# Editing a minibinder against the methyltransferase RsmD

The starting design is a 75-residue, three-helix minibinder set against bacterial RsmD, a 16S rRNA guanine methyltransferase.

Target sequence: MRVVSGKYRGKKLLSPIDEKTRPTSDKVKESLFNIIGNYISDAVCLDLFSGSGALGIEAISRGAKKVVFNDLNKNSIRIIKDNLASLKNIETEYQVYNLDYLDFLKQTKEKYDVVFLDPPYAKKIHEEIIKYMQEKDLLNQVSIIAIETDVNDTIENKNYSFYKEYKYGTIKLTVLRIEK

Starting design: SRRRRARRIQREVFLEFLDLSAELSNESFERAQQRFSAIFRARAAEIRDLSPPELPREMERIVRELVAEARRAEQ

Here is the predicted structure of the unmutated complex.
């Protein structure tokens, strides 16, 4: 997997073994950042289920103000840190956490402009996460949420000022906007 | 700074693009977004370095026309 654009364009990233079984790689990332890339500059971003950190690192490459990475898997955290260490002169502030997603959300003090949600399960926890973040005031005045799910998963509440779904085989990318 | 101001303009104009384009079909949105990105890239130096006083309003007008054209093409 490679950084698509920005300061680190073309850098090769280390990938976990389980990324070989995930179909969503470079095409989903490229499509997502084609959609939201103009909002990333100077944004505070959360990569809540980071994996290799590919999404958060793309945000770094595109000039995010701050990127927070979280993943439950310690091997993923090591890979994230190795990938970050391979990037020279990072101007973006970043933090890396190794927590369960709910424990992380309970402790974070940031307000986010962009949130990447790619949970490892087919369970429909993404709407619960969004609701929690709204209730706990973890989103800035205008926020973009990018959700990766199984193509058959449904998002029941579609009442957003921007809502679009994009299908890539068995994977669905949902991009939505939340306003306070 | 000039960089911070340019980034704020970029984000504000993009948010307006999202608002205006929300009801477009996915196909029309993708085409409009590609055109928005190309226009923004072509004017990147003006936005970053010079930021003329009228540029934010001009970019907003361009975005409104781009989305209006896309809507007409769907009808």
């Amino acid at each position: 997997m490679r950084v698509v654009s920005g300061k680190y364009r073309g850098k090769k990233l280390l990938s976990p073994i389980d990324e070989k079984t995930r179909p969503t790689s470079d095409k989903v990332k490229e499509s997502l950042f084609n959609i939201i890339g103009n909002y990333i500059s100077d944004a505070v971003c959360l990569d809540l289920f980071s994996g290799s950190g590919a999404l958060g690192i793309e945000a770094i490459s595109r000039g995010a103000k701050k990127v927070v990475f979280n993943d439950l898997n310690k091997n993923s955290i090591r890979i994230i840190k190795d990938n970050l260490a391979s990037l020279k002169n990072i101007e973006t502030e970043y933090q890396v956490y190794n927590l369960d997603y709910l424990d992380f959300l309970k402790q974070t003090k940031e307000k986010y402009d962009v949130v990447f949600l790619d949970p490892p399960y087919a369970k429909k926890i993404h709407e619960e996460i969004i609701k929690y973040m709204q209730e706990k005031d973890l989103l800035n005045q205008v926020s973009i949420i990018a959700i990766e799910t199984d193509v058959n998963d449904t998002i029941e509440n579609k009442n957003y000022s921007f809502y679009k779904e994009y299908k890539y085989g068995t994977i669905k990318l949902t991009v939505l906007r939340i306003e306070k | 700074s000039r960089r911070r101001r340019a980034r704020r303009i970029q984000r504000e104009v993009f948010l307006e693009f999202l608002d205006l384009s929300a009801e477009l079909s996915n196909e029309s949105f993708e085409r409009a977004q590609q055109r928005f990105s190309a226009i923004f890239r072509a004017r990147a130096a003006e936005i970053r370095d010079l930021s003329p006083p009228e540029l934010p309003r001009e970019m907003e007008r361009i975005v409104r026309e781009l989305v209006a054209e896309a809507r007409r093409a769907e009808q």

The binder's first helix lies across target Ile36, Asn38 and Tyr39 and reaches the strand residues Val142, Phe162 and Arg177. The following loop and second helix meet target Lys164 to Tyr166, along with Asn34, Ile35 and Asn38. All structures and binding effects here are inferred by computation, not observed. The starting design is the first running best.

## 1. R7Q/R11K/F14K

Is the R7Q/R11K/F14K variant a poorer binder than the running best?

Prediction: Yes, it is expected to be far poorer, and it is dropped. In the starting first helix, Arg7 hydrogen-bonds to target Ser41, Arg11 engages target Tyr39 and Asp113, and Phe14 packs against target Ile36, Asn38 and Tyr39. The variant has no reliable pose. Putting a charged lysine on that largely nonpolar patch is plausibly costly, but the edits cannot be separated.

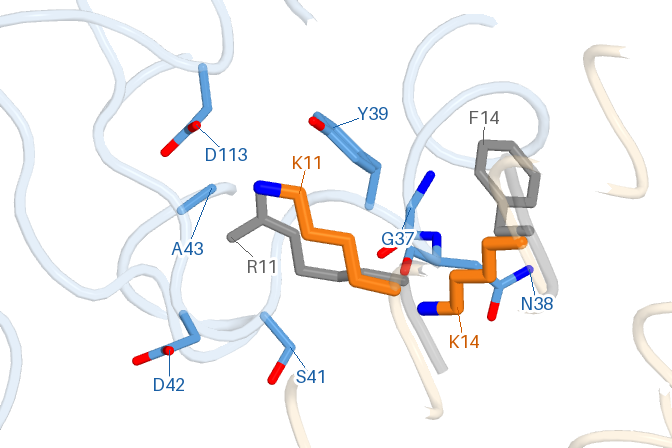
R11K and F14K are laid onto the earlier pose near target Asn38, Tyr39 and Asp113, with old side chains gray, new ones orange and target residues blue. Dashes in these pictures mark polar contacts in a single prediction; a bond that most other predictions lack is treated as absent in the text.

## 2. L15I/L24H/Q33A

True or false: the L15I/L24H/Q33A variant binds less tightly than the running best.

Prediction: True; modelled binding is much weaker, so the starting design stays. Binder Leu15 rests on target Tyr39, Val142 and Arg177. The backbone of loop residue Leu24 bonds to target Lys164, and Gln33 in the second helix bonds to the backbone of target Asn34. With all three replaced, the binder cannot be placed with confidence, and no single edit can be blamed.

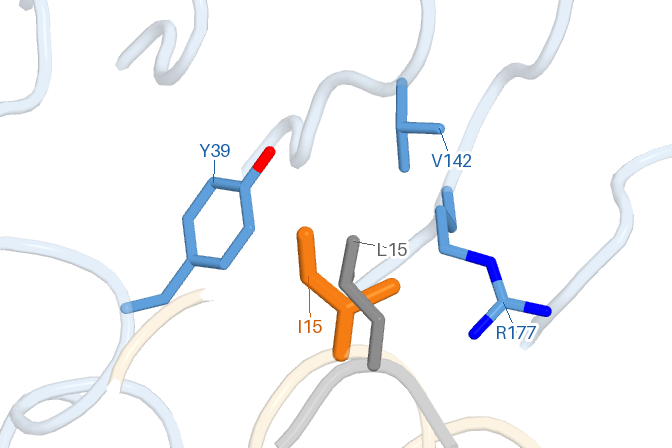
L15I is shown with target Tyr39, Val142 and Arg177.

## 3. Q10L/F14Q

Would Q10L/F14Q strengthen the binder's grip?

Prediction: No, the computed grip weakens, and neither edit is kept. Leucine cannot make the hydrogen bond from binder Gln10 to target Asn38, while glutamine lacks the ring that binder Phe14 lays on target Ile36 and Tyr39. Either mismatch could explain why the pose becomes uncertain.

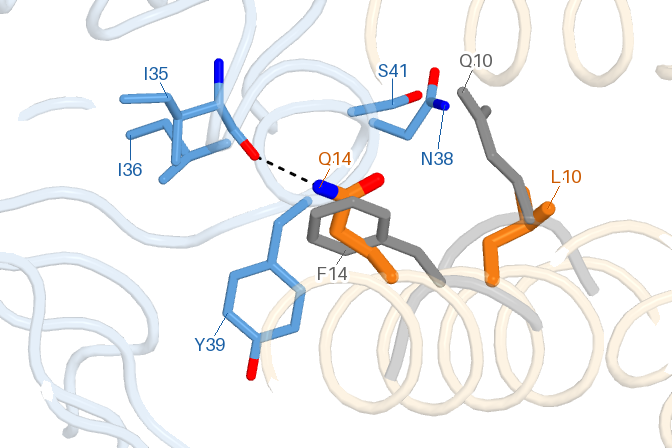
Q10L and F14Q are shown with target Ile36, Asn38 and Tyr39.

## 4. L15I

Determine whether binding rises after L15I alone.

Prediction: No, predicted binding falls, so binder Leu15 stays. Isoleucine is similarly hydrophobic but branches closer to the backbone, which probably fits poorly among target Tyr39, Val142 and Arg177. No dependable pose is available to confirm this. The loss is smaller than in variant 2, suggesting that L24H, Q33A or both add harm there.

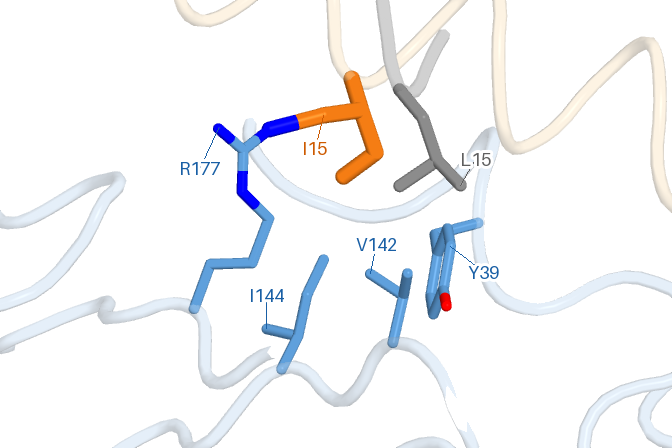
L15I is shown with target Tyr39, Val142, Ile144 and Arg177.

## 5. R3N

Report the expected binding outcome of R3N relative to the running best.

Prediction: Binding is likely comparable, and the edit is not adopted. Binder Arg3, near the start of the first helix, only grazes target Glu91, and asparagine makes no lasting contact. This peripheral charge pairing apparently contributes little.

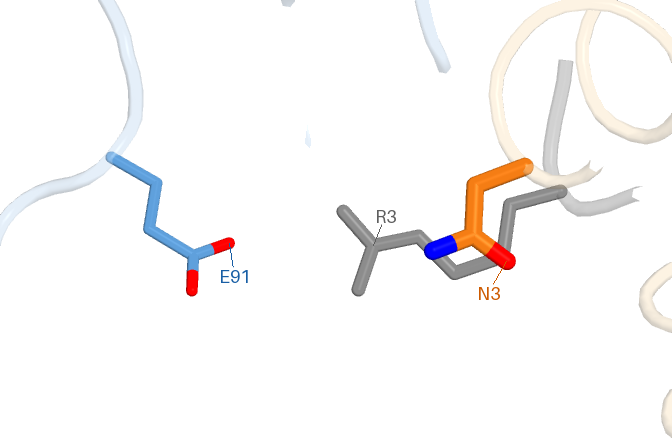
R3N is shown with target Glu91.

## 6. R11N

Could you assess whether R11N makes this a better or a worse binder?

Prediction: It is modelled as a worse binder, so Arg11 stays. This arginine packs against target Tyr39, hydrogen-bonds to it and forms a salt bridge with target Asp113. Short, neutral asparagine offers neither the reach nor the charge, which probably explains why the variant finds no convincing pose.

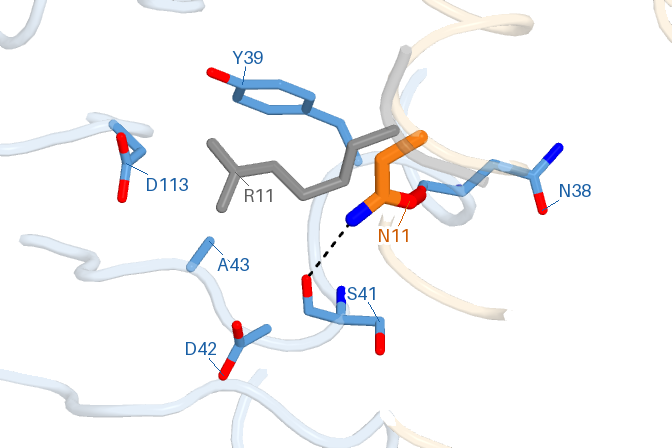
R11N is shown with target Tyr39, Asp42 and Asp113.

## 7. Q33M/F36S/S37N

Is the Q33M/F36S/S37N variant a poorer binder than the running best?

Prediction: No, it is predicted to be far better and becomes the running best. All three edits lie in the second helix. Gln33's hydrogen bond to the backbone of target Asn34 gives way to Met33 packing on target Ile35. Asn37 takes over that backbone bond, whereas Ser37 bonds to target Asn38. Ser36 gives up Phe36's packing on Asn38, and binder Gln10 loses its bond to the same residue.

The helix seems to gain hydrophobic contact while keeping a polar anchor, though the credit belongs to the set.

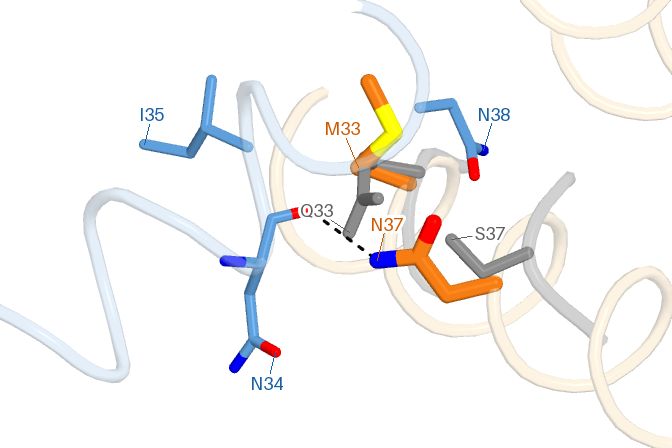
Q33M and S37N are shown with target Asn34, Ile35 and Asn38.

## 8. R7A

True or false: the R7A variant binds less tightly than the running best.

Prediction: False; it is expected to bind much more tightly and is carried forward. In the running best, binder Arg7 only brushes the target loop at Ser41 and Asp42, whereas Ala7 packs against both. A small, helix-favoring side chain probably lets the first helix settle against the loop without restraining a long, flexible arginine.

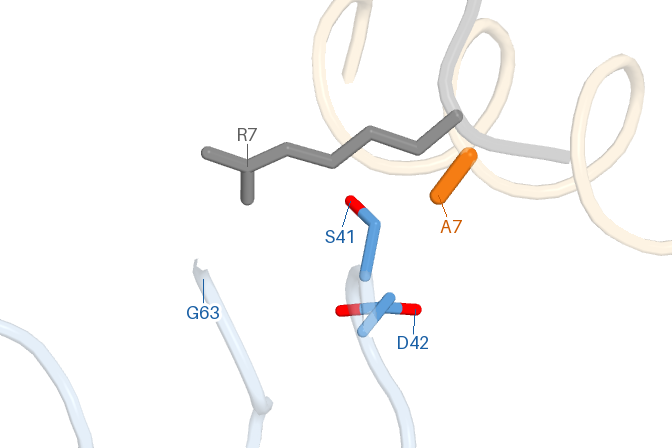
R7A is shown with target Ser41, Asp42 and Gly63.

## 9. Q34G

Would Q34G strengthen the binder's grip?

Prediction: No, computed binding stays roughly where it is, and the running best is unchanged. Binder Gln34, in the second helix, makes only glancing contact with target Asn34, and glycine makes no steady contact. The side chain appears dispensable.

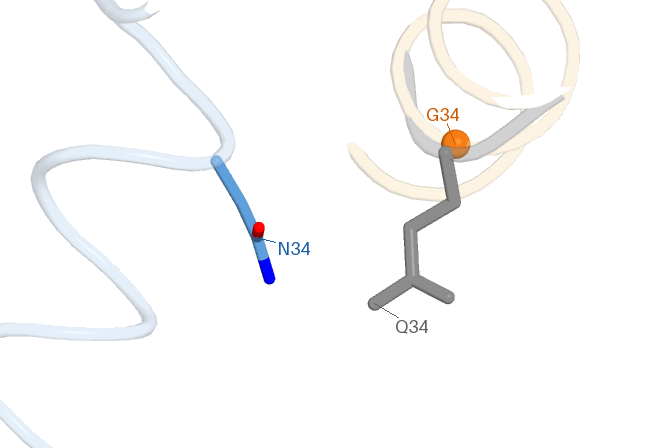
Q34G is shown with target Asn34.

## 10. Q10R/Q34G

Determine whether binding rises after Q10R/Q34G.

Prediction: Yes, modelled binding rises, and both edits enter the running best. Binder Gln10, which in the preceding design again hydrogen-bonds to target Asn38, becomes an arginine that keeps the bond and adds packing with its longer chain. Gly34 stays clear of the target. Binder Phe14 and Asn37 lose their contacts with Asn38, and Arg11 stops packing on target Ala43.

Because Q34G alone is neutral, Q10R is the likely source of the gain.

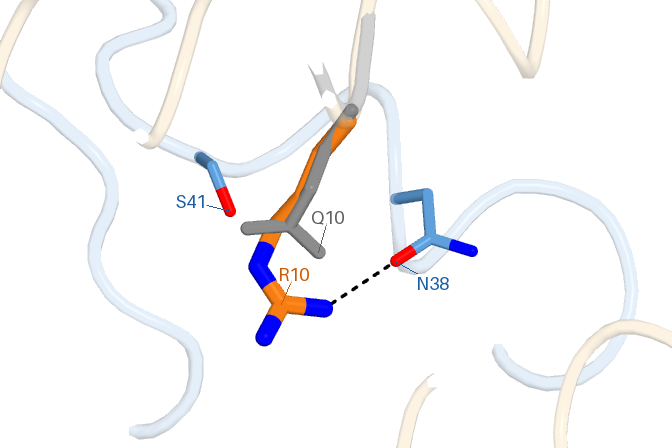
Q10R is shown with target Asn38 and Ser41.

## 11. A22S/E58L

Report the expected binding outcome of A22S/E58L relative to the running best.

Prediction: Binding is likely impaired, and the pair is dropped. Binder Ala22, late in the first helix, lightly touches target Ser161, Phe162 and Lys164, while Ser22 bonds to Lys164 through its backbone. Third-helix position 58 has no stable target contact as either residue.

Elsewhere, binder Phe14, Asn26 and Glu30 gain contacts, but Ala7 leaves target Asp42 and Phe40 leaves target Asn38. These mixed shifts do not reveal which edit is responsible.

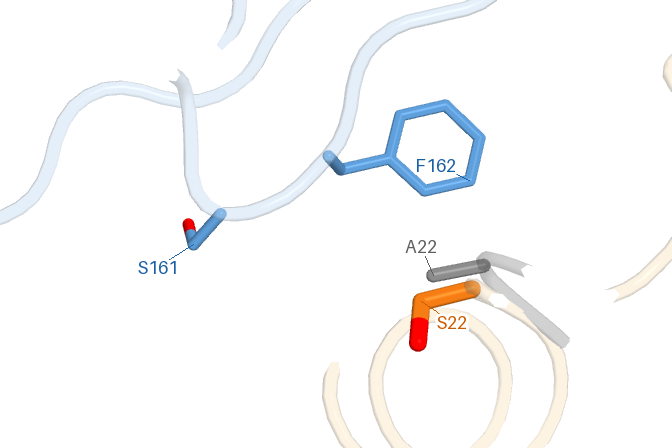
A22S is shown with target Ser161 and Phe162.

## 12. A42E

Could you assess whether A42E makes this a better or a worse binder?

Prediction: Neither; predicted binding is comparable, and the edit is set aside. Binder position 42, in the second helix, makes no persistent target contact as alanine or glutamate, so the new charge seems to have no partner there.

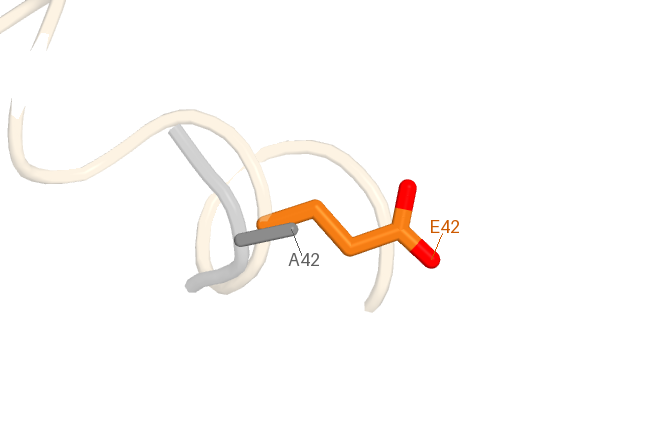
A42E is shown, with no target residue close enough to draw.

## 13. V67I

Is the V67I variant a poorer binder than the running best?

Prediction: No, it is computed to be about equivalent, and Val67 stays. Neither side chain at this third-helix position engages the target, and the binder apparently tolerates the extra carbon.

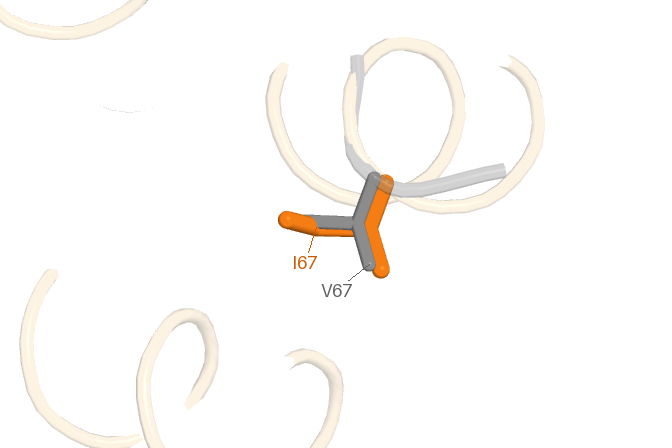
V67I is shown, with no target residue near enough to include.

## 14. F40Y

True or false: the F40Y variant binds less tightly than the running best.

Prediction: True, modelled binding is weaker, so Phe40 stays. Both rings pack from the second helix onto target Asn38, and the variant even restores contacts from binder Phe14 and Asn37 to that residue. The contacts do not explain the loss. One possibility is that the added hydroxyl sheds water without finding a partner.

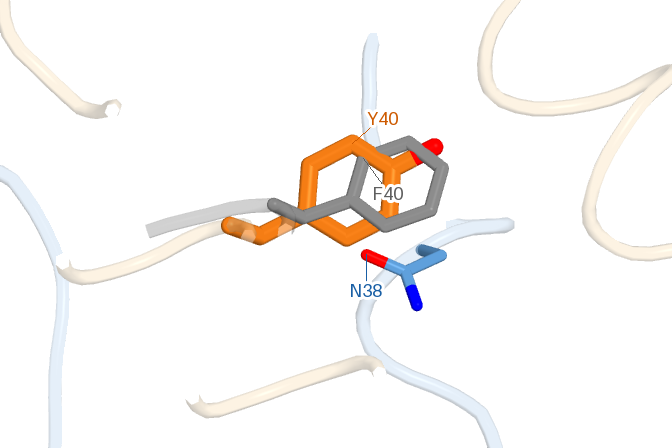
F40Y is shown with target Asn38.

## 15. A38E/L55A

Would A38E/L55A strengthen the binder's grip?

Prediction: No, the expected grip weakens, and the pair is not kept. Neither binder position 38, in the second helix, nor 55, in the third, holds a target contact before or after. Yet binder Arg10 moves its hydrogen bond from target Asn38 to Ser41, Ala7 leaves target Asp42, and Phe40 leaves Asn38. Binder Phe14 gains packing on Asn38, and Ala22 a backbone bond to target Lys164. The effect is presumably indirect, perhaps through altered packing between the binder's helices.

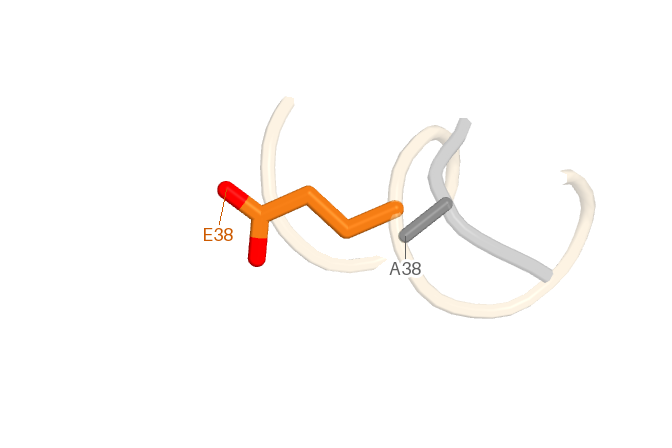
A38E is shown, with no target residue close enough to draw.

## The resulting design

The overall best is variant 10, carrying R7A/Q10R/Q33M/Q34G/F36S/S37N. It has a confidently modelled interface and is predicted to bind far better than the start.

Final sequence: SRRRRAARIRREVFLEFLDLSAELSNESFERAMGRSNAIFRARAAEIRDLSPPELPREMERIVRELVAEARRAEQ

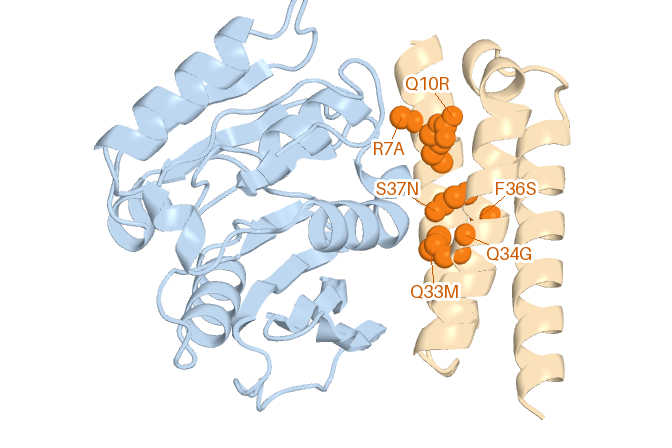
The final complex shows the target in pale blue and the binder in pale orange, with side chains that differ from the start as orange spheres.

## What this target wants

On the binder's first helix, the predictions favor a small residue at 7 against target Ser41 and Asp42, arginine at 10 beside Asn38, and arginine at 11 reaching Tyr39 and Asp113. They favor leucine at 15 against Tyr39 and Val142. They also appear to favor Phe14 on target Ile36, Tyr39 and Ile144, though it is never edited alone.

On the second helix, they favor Met33, Ser36 and Asn37 as a set, placing a hydrophobic chain on target Ile35 and an amide at the backbone of Asn34. Phenylalanine is preferred at 40. Binder Leu18, Asp19, Asn26, Phe29 and Glu30 engage the target's strands, but alternatives are untested.

The predictions argue against isoleucine at 15, asparagine at 11, tyrosine at 40 and, less certainly, polar residues at 14. The edits at binder positions 3, 34, 42 and 67 make little difference alone, but distance from the target does not make an edit safe, and added contacts do not guarantee better predicted binding.